Researcher: This site on the bacterial ribosomal silencing factor RsfS mixes greasy side chains with carboxylates and histidines. A binder has to cover the former without leaving the latter cut off from water and unpaired.

The target sequence is: MAKTDAQRAEHEPAPIPDDVRGVIDAALDRKATRVTLMDLRGAGAFTDFFVICTGTNIRQVQAIADAVEEKLKAQGLRPAHVEGYDRAEWILLDYFDFIVHVFMPDTREFYSLDRLWGTAARTEMAAEVR

The starting nanobody is: QVQLQESGGGLVQPGGSLRLSCAASGSISNYYDMGWYRQAPGKQREPVAISLTESYTRYAEPVKGRFTISRDNAQNKVYLQMNSLKPEDTAVYYCWLFDVPDLDESWGQGTQVTVSS

Modelled complex:
């Protein structure tokens, strides 16, 4: 048993499950932006996590969804439902215990991201656990 | 942020029906997750029906086959049709909306549903 870490673990959120971490990793590998994890455990919600991320065009949105599905398939998981793949404006992957949303930004937000002066394009990590 | 107002609650006999309505202050987008939660006295709030898309909905097991969620984007409304009501359905029902692109969550103030003889 780690020293005082067991007492600190009582006051910290439980670790993110490996399958949810795999989603985040797969999305980041495909250069998804604004990758956000919302932890809904203990809130009485209909699912345990939302993973929300953004691609800049239809092909990237589809590639992100493909990477997530392939990563989780390697772990023995298949989605209960997939919707929106062909148009790729918003793809939903329902894994029951967590939901993955992959969407294109609003056109104005898309142009703003393309016009970042002097700033390299960056991939955001999931920053918050709710 | 979208504001939500529920209506349609009330007292109904077991086996009866009730239709809840939720009016949104702005246009309802296809990018919103929407639904209904409920909270009975002394219990934790629980999901009832969640519309993840216009055509894909998840229902809590106790309400499957009895409750139906629907959207009317033209009128900026979400509905919950509740049939074959039981005393166990007595609760405050909350409309819920999540604006996925903007990461904004909205809750209504609730409407009381009481199923009693």
């Amino acid at each position: 048993m780690a020293k005082t870490d067991a007492q600190r673990a009582e006051h910290e959120p439980a670790p993110i499950p490996d399958d949810v971490r795999g989603v985040i990793d797969a999305a980041l590998d495909r250069k998804a932006t604004r990758v956000t994890l919302m932890d809904l455990r203990g809130a009485g919600a209909f699912t345990d996590f939302f993973v929300i991320c953004t691609g800049t065009n239809i092909r990237q949105v589809q590639a992100i969804a493909d990477a997530v599905e392939e990563k989780l398939k390697a772990q023995g998981l298949r989605p209960a439902h997939v919707e929106g793949y062909d148009r790729a404006e918003w793809i939903l992957l329902d894994y029951f215990d967590f939901i993955v949303h992959v969407f294109m930004p609003d056109t104005r937000e898309f142009y703003s991201l393309d016009r970042l002066w002097g700033t390299a394009a960056r991939t955001e990590m999931a920053a918050e656990v709710r | 942020q979208v504001q939500l107002q529920e209506s349609g609650g009330g007292l109904v006999q077991p086996g009866g029906s009730l239709r809840l309505s939720c009016a949104a202050s702005g246009s309802i987008s296809n990018y919103y997750d929407m639904g209904w939660y409920r909270q009975a006295p002394g219990k934790q709030r629980e999901p009832v029906a969640i519309s993840l898309t216009e055509s894909y909905t998840r229902y809590a097991e106790p309400v499957k086959g009895r409750f139906t969620i629907s959207r009317d984007n033209a009128q900026n409304k979400v509905y919950l049709q509740m049939n074959s009501l039981k005393p166990e359905d007595t609760a405050v029902y909350y409309c819920w909306l999540f604006d996925v692109p903007d990461l904004d969550e909205s809750w209504g103030q609730g409407t009381q549903v009481t199923v009693s003889s």

Modeller: The structures are predictions, and every change in binding is computed from them rather than measured. Numbering runs sequentially along each chain, without an antibody scheme. Each mutant is made from, and compared with, the best design so far, the baseline.

Researcher: In the binder's CDR2, Y56 rests against target H81 and D94 and hydrogen-bonds to D94. Does Y56→F bind less or more avidly?

Modeller: Far less avidly, the model predicts, and no reliable pose emerges. Phenylalanine keeps the ring but lacks the hydroxyl, which suggests that the D94 carboxylate needs a hydrogen-bond donor here.

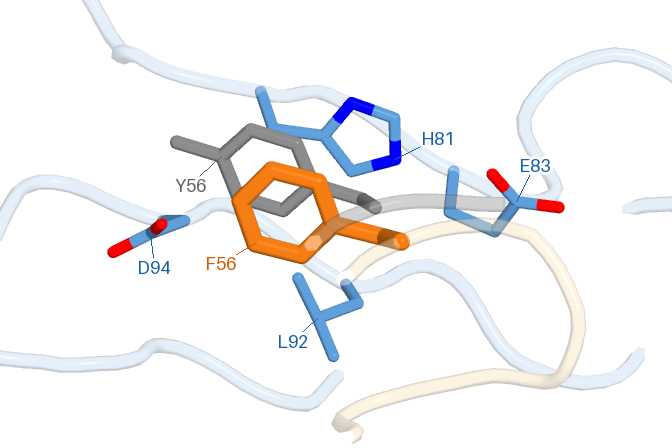
Y56→F, with the old side chain in gray, the new one in orange, and target H81, E83, L92 and D94 in blue. These views use one predicted model apiece and draw its polar contacts as dashes; some don't hold up in repeat predictions, and the text doesn't count them.

Researcher: Its neighbour S55 only grazes target E83. Is S55→G a help, a hindrance, or neither?

Modeller: A large predicted hindrance, leaving the binder's placement uncertain. So faint a contact hardly explains that. Glycine may make the loop too flexible to hold its neighbours in position.

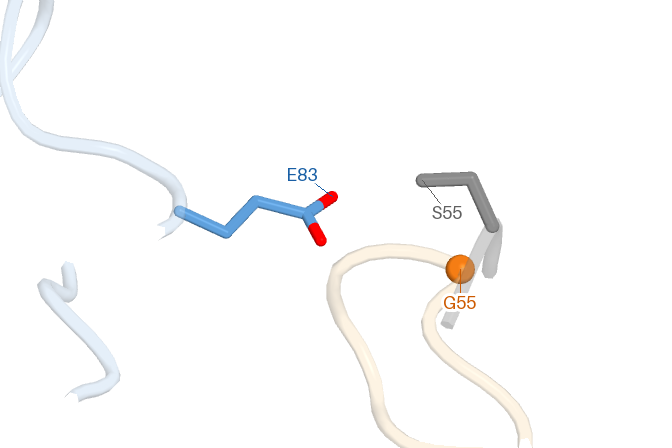
S55→G near target E83, with the mutant laid onto the earlier pose.

Researcher: R58, also in CDR2, forms a salt bridge with target D94, hydrogen-bonds to the backbone of F46 and F96, and leans on F96. Does R58→N bind less well than the baseline?

Modeller: Yes, far less well in the prediction, with no dependable pose. Asparagine is neutral and probably too short to span those partners.

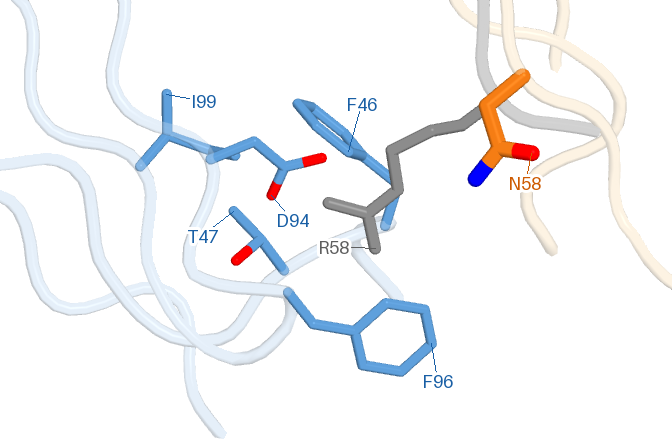
R58→N laid onto the earlier pose, beside target F46, D94 and F96.

Researcher: How would R58→F, putting a ring where the arginine meets those target phenylalanines, change the interaction?

Modeller: It would be expected to weaken it greatly, and the binder finds no convincing position. A phenyl ring offers neither charge nor hydrogen bonds, and packing apparently cannot compensate.

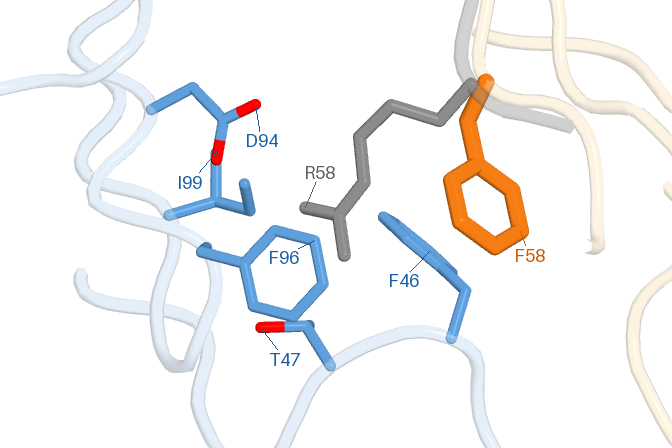
R58→F laid onto the earlier pose, near target F46, D94 and F96.

Researcher: After R58→W, which replaces the same arginine with a ring bearing an NH, is binding more or less avid?

Modeller: Much less avid, the model suggests, again without a trustworthy pose. One neutral donor seems a poor substitute for a charged group with several.

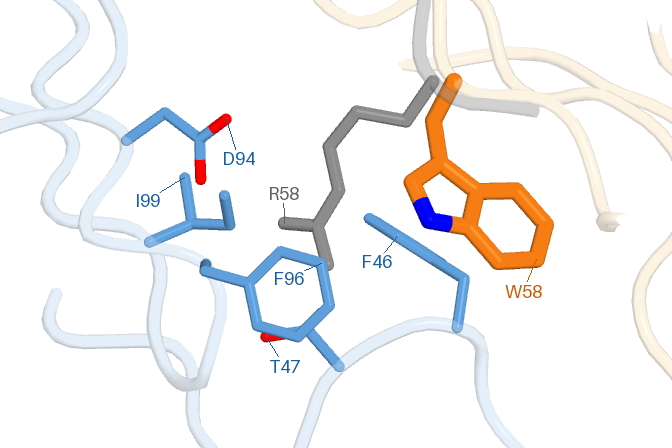
R58→W with target F46, T47, D94 and F96.

Researcher: In CDR3, L103 just brushes target I52. Does L103→I bind less or more avidly?

Modeller: More avidly, by prediction, so it becomes the baseline. I103 settles against target T36, M38 and I52. Branching closer to the backbone probably fits the same hydrophobic volume more snugly against these strands.

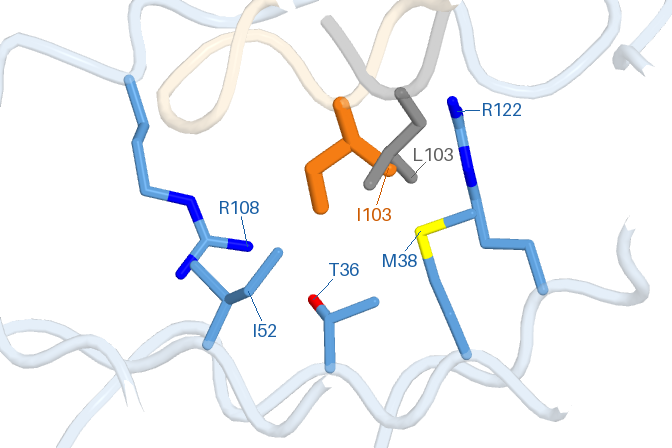
L103→I with target T36, M38 and I52.

Researcher: Binder R58 still links target D94, F46 and F96. What is your verdict on R58→E?

Modeller: A severe hindrance to modelled binding, with no credible pose. Glutamate likely repels D94, and it cannot donate the hydrogen bonds to the target's backbone. The baseline keeps R58.

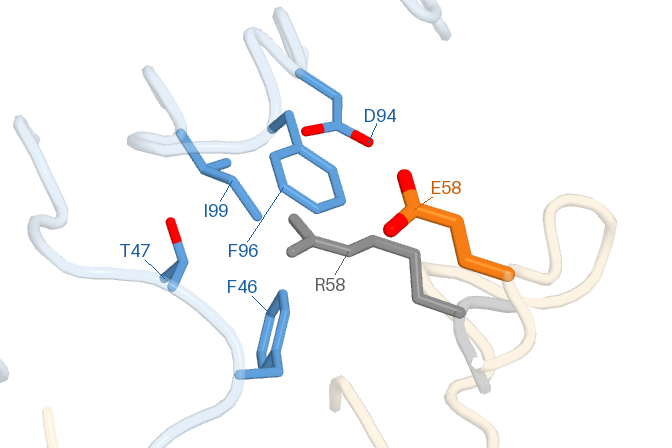
R58→E with target F46, D94 and F96.

Researcher: CDR3's D102 makes only glancing contact with target R108, E109 and R122. Does D102→R bind less well?

Modeller: No, it is predicted to bind better, and it joins I103 in the baseline. R102 has no steady partner, though binder W96 gains contact with target F50. Removing a negative charge near E109 may be the benefit, but with target arginines nearby too, the contacts don't settle it.

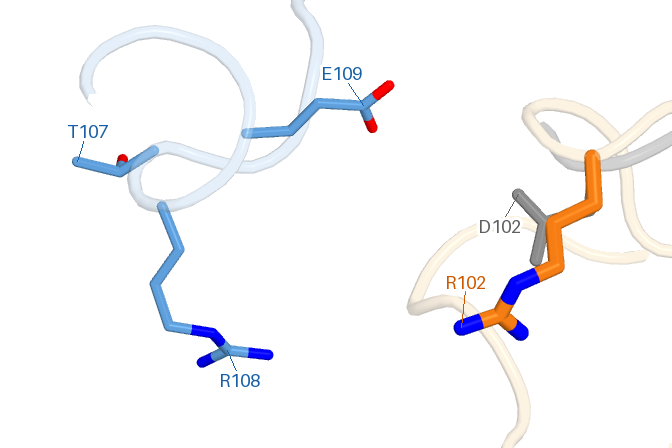
D102→R with target T107, R108 and E109.

Researcher: Binder I103 sits on target T36, M38 and I52. How would I103→F change the interaction?

Modeller: It would weaken it, according to the model. F103 touches the same residues, and binder V100 adds contact with I52, so lost contacts are not the explanation. Perhaps this patch suits a compact branched shape better than a flat ring.

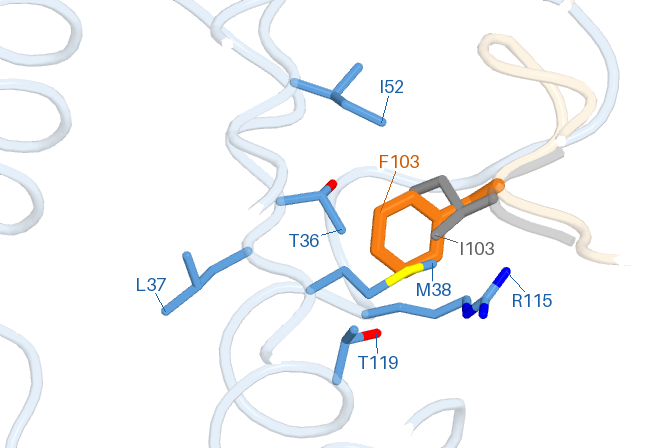
I103→F near target T36, M38 and I52, with the old binder laid onto the new pose.

Researcher: CDR2's L52 lies against target F46. After L52→F, is binding more or less avid?

Modeller: Far less avid, as computed. The ring meets target L92 and I99 instead of F46, while binder T53 gains contact with target W90 and loses its hydrogen bond to E83. The extra bulk may push the loop out of place.

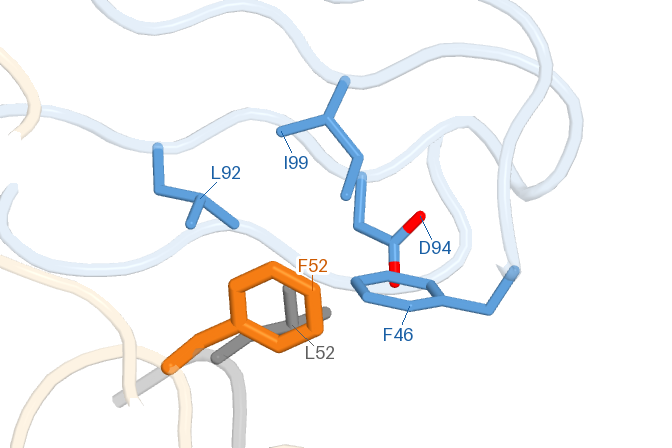
L52→F with target F46, L92, D94 and I99.

Researcher: In CDR1, Y31 currently nestles against target W90 and F103. Does Y31→F bind less or more avidly?

Modeller: About equally avidly in the model, so Y31 stays. F31 touches target E89 and W90. The ring against W90 is common to both, and the hydroxyl appears dispensable.

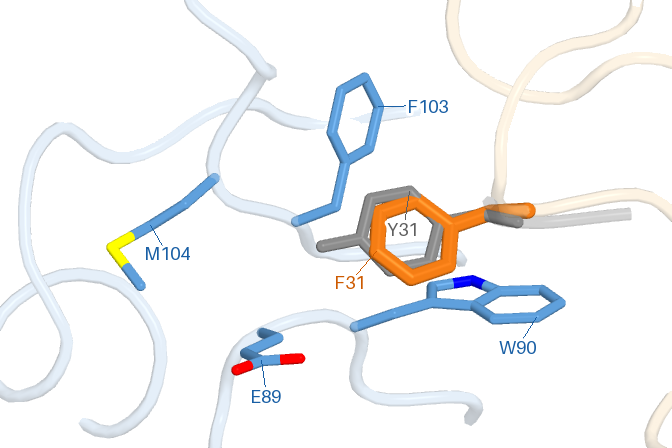
Y31→F with target E89, W90 and F103.

Researcher: D33, in the same loop, hydrogen-bonds to target H101. Is D33→H a help, a hindrance, or neither?

Modeller: A predicted help, and the baseline takes it on. H33 keeps that hydrogen bond while pressing against target F50 and H101. Binder Y31, L52 and T53 gain contact with target T107, I99 and W90 respectively, while binder Y56 loses target L92 and binder W96 loses target F50. Histidine plausibly suits these aromatic surroundings because it can both pack and hydrogen-bond without burying a charge.

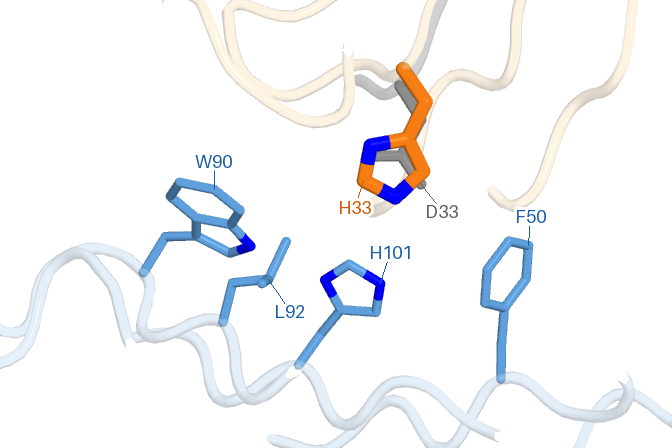
D33→H with target F50, W90, L92 and H101.

Researcher: Binder Y56 still touches target H81 and hydrogen-bonds to D94. Does Y56→R bind less well?

Modeller: No, about as well, by prediction, and the baseline keeps Y56. R56 holds on to H81 and forms a salt bridge with D94, while binder L52 trades target I99 for D94. Set beside the phenylalanine mutant, this supports the idea that D94 needs a polar partner here.

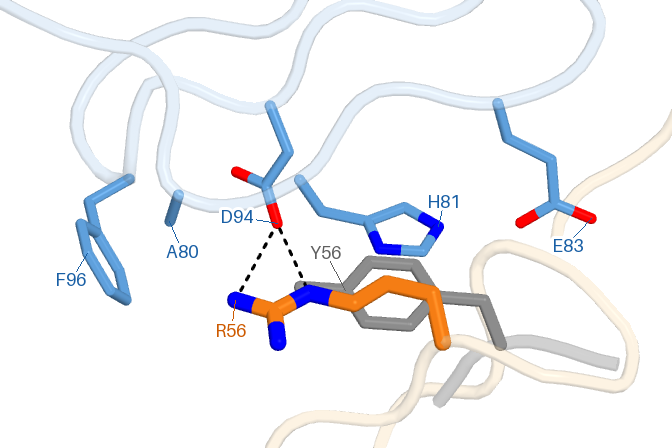
Y56→R with target H81, E83 and D94.

Researcher: Binder S55 now hydrogen-bonds to target E83. How would S55→R change the interaction?

Modeller: It likely wouldn't change it, the model says, so S55 remains. Arginine forms a salt bridge with E83, but the cost of desolvating and ordering a long side chain may cancel the gain.

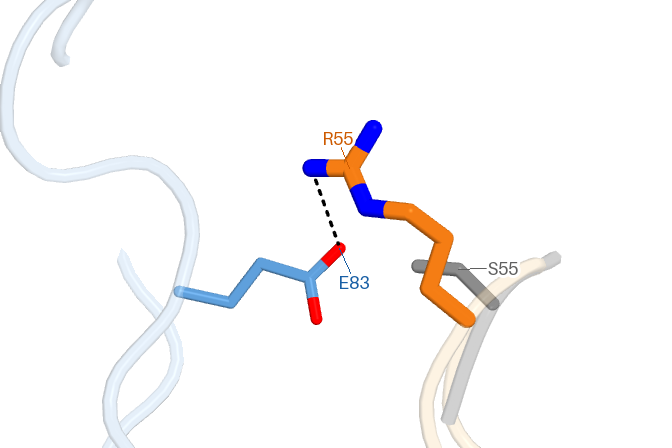
S55→R with target E83.

Researcher: Binder L52 now touches both F46 and I99 on the target. After L52→N, is binding more or less avid?

Modeller: Much less avid, it seems from the prediction. The binder adopts a different pose, with N52 against target F96. A polar amide is probably a poor match for the greasy spot that leucine fills.

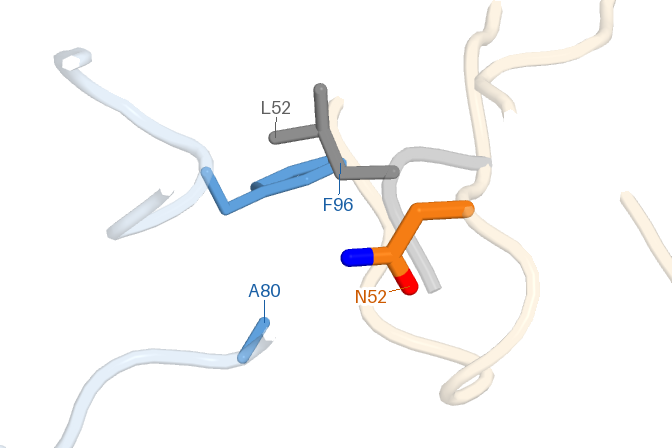
L52→N near target A80 and F96, with the old binder laid onto the new pose.

Researcher: Returning to binder Y56, the partner of target H81 and D94, does Y56→H bind less or more avidly?

Modeller: About equally avidly, as modelled, leaving the baseline as it is. H56 preserves both contacts and the hydrogen bond to D94, although binder L52 loses target I99. Donating to D94 again seems to matter more than the exact shape.

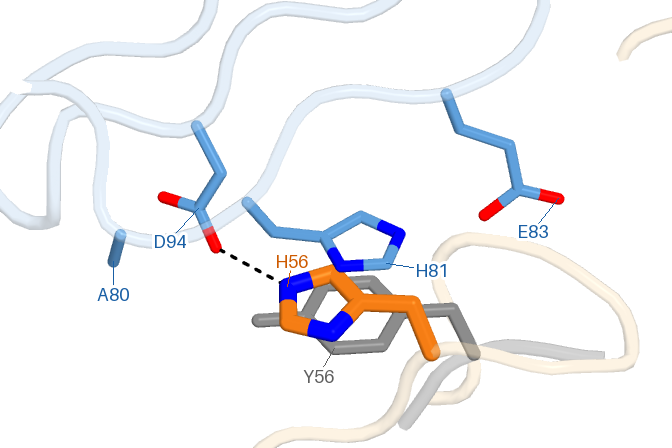
Y56→H with target H81, E83 and D94.

Researcher: In this baseline, binder R102 leans on target Y111. What is your verdict on R102→F?

Modeller: Neither help nor hindrance to predicted binding, so R102 is retained. F102 makes no lasting contact. Since a neutral residue does as well, the earlier gain probably owes more to losing aspartate than to adding a positive charge.

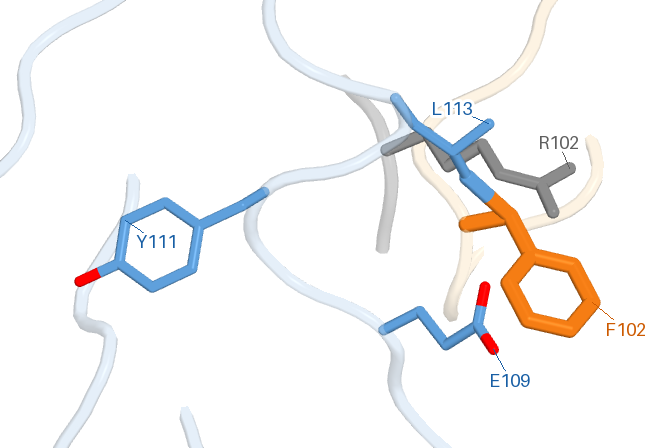
R102→F with target E109, Y111 and L113.

Researcher: With binder H33 now present and L52 against target F46 and I99, does L52→F bind less well than the baseline?

Modeller: Yes, less well, though the predicted loss is smaller than before. F52 keeps both contacts, but the binder's framework Y37 loses its hydrogen bond to the backbone of target F46. In both backgrounds, the larger ring seems to fit at the expense of a hydrogen bond elsewhere.

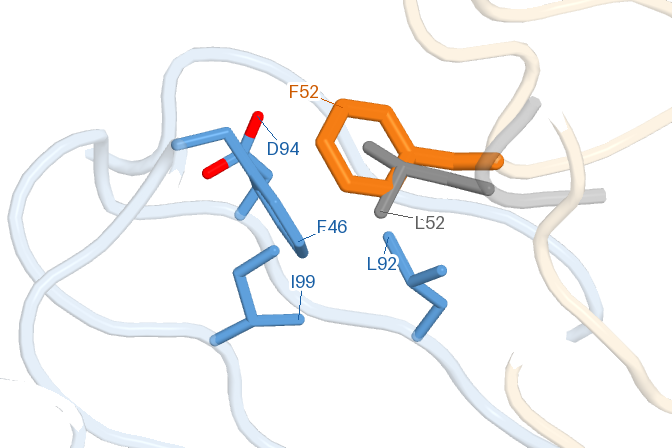
L52→F beside target F46, L92, D94 and I99.

Researcher: Which design comes out best overall?

Modeller: The one carrying D33→H + D102→R + L103→I. It is predicted to bind far better than the start, and its interface is modelled with confidence.

Its sequence is: QVQLQESGGGLVQPGGSLRLSCAASGSISNYYHMGWYRQAPGKQREPVAISLTESYTRYAEPVKGRFTISRDNAQNKVYLQMNSLKPEDTAVYYCWLFDVPRIDESWGQGTQVTVSS

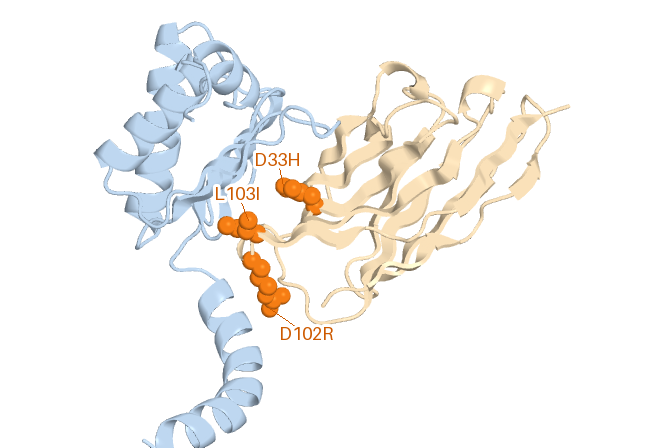
The whole final complex, with the target in pale blue, the binder in pale orange, and the side chains that differ from the start as orange spheres.

Researcher: What does this target want from a binder?

Modeller: The predictions favor hydrogen-bond donors around target D94. At binder position 58 that means arginine, which also reaches the target's backbone; asparagine, phenylalanine, tryptophan and glutamate all fare far worse. Position 56 accepts tyrosine, histidine or arginine, and position 55 can meet target E83 with serine or arginine.

On the hydrophobic surface, they favor moderate size and a close fit: leucine at 52 against target F46 and I99, isoleucine at 103 against target T36, M38 and I52, and histidine at 33 against target F50 and H101. Tyrosine or phenylalanine serves at 31, beside target W90. Binder I50, W96, F98 and V100 add further modelled packing, though no mutant tests them.

The choices to avoid in the binder, by these predictions, are phenylalanine at 52, 56 or 103, asparagine at 52, glycine at 55, and aspartate at 33 or 102.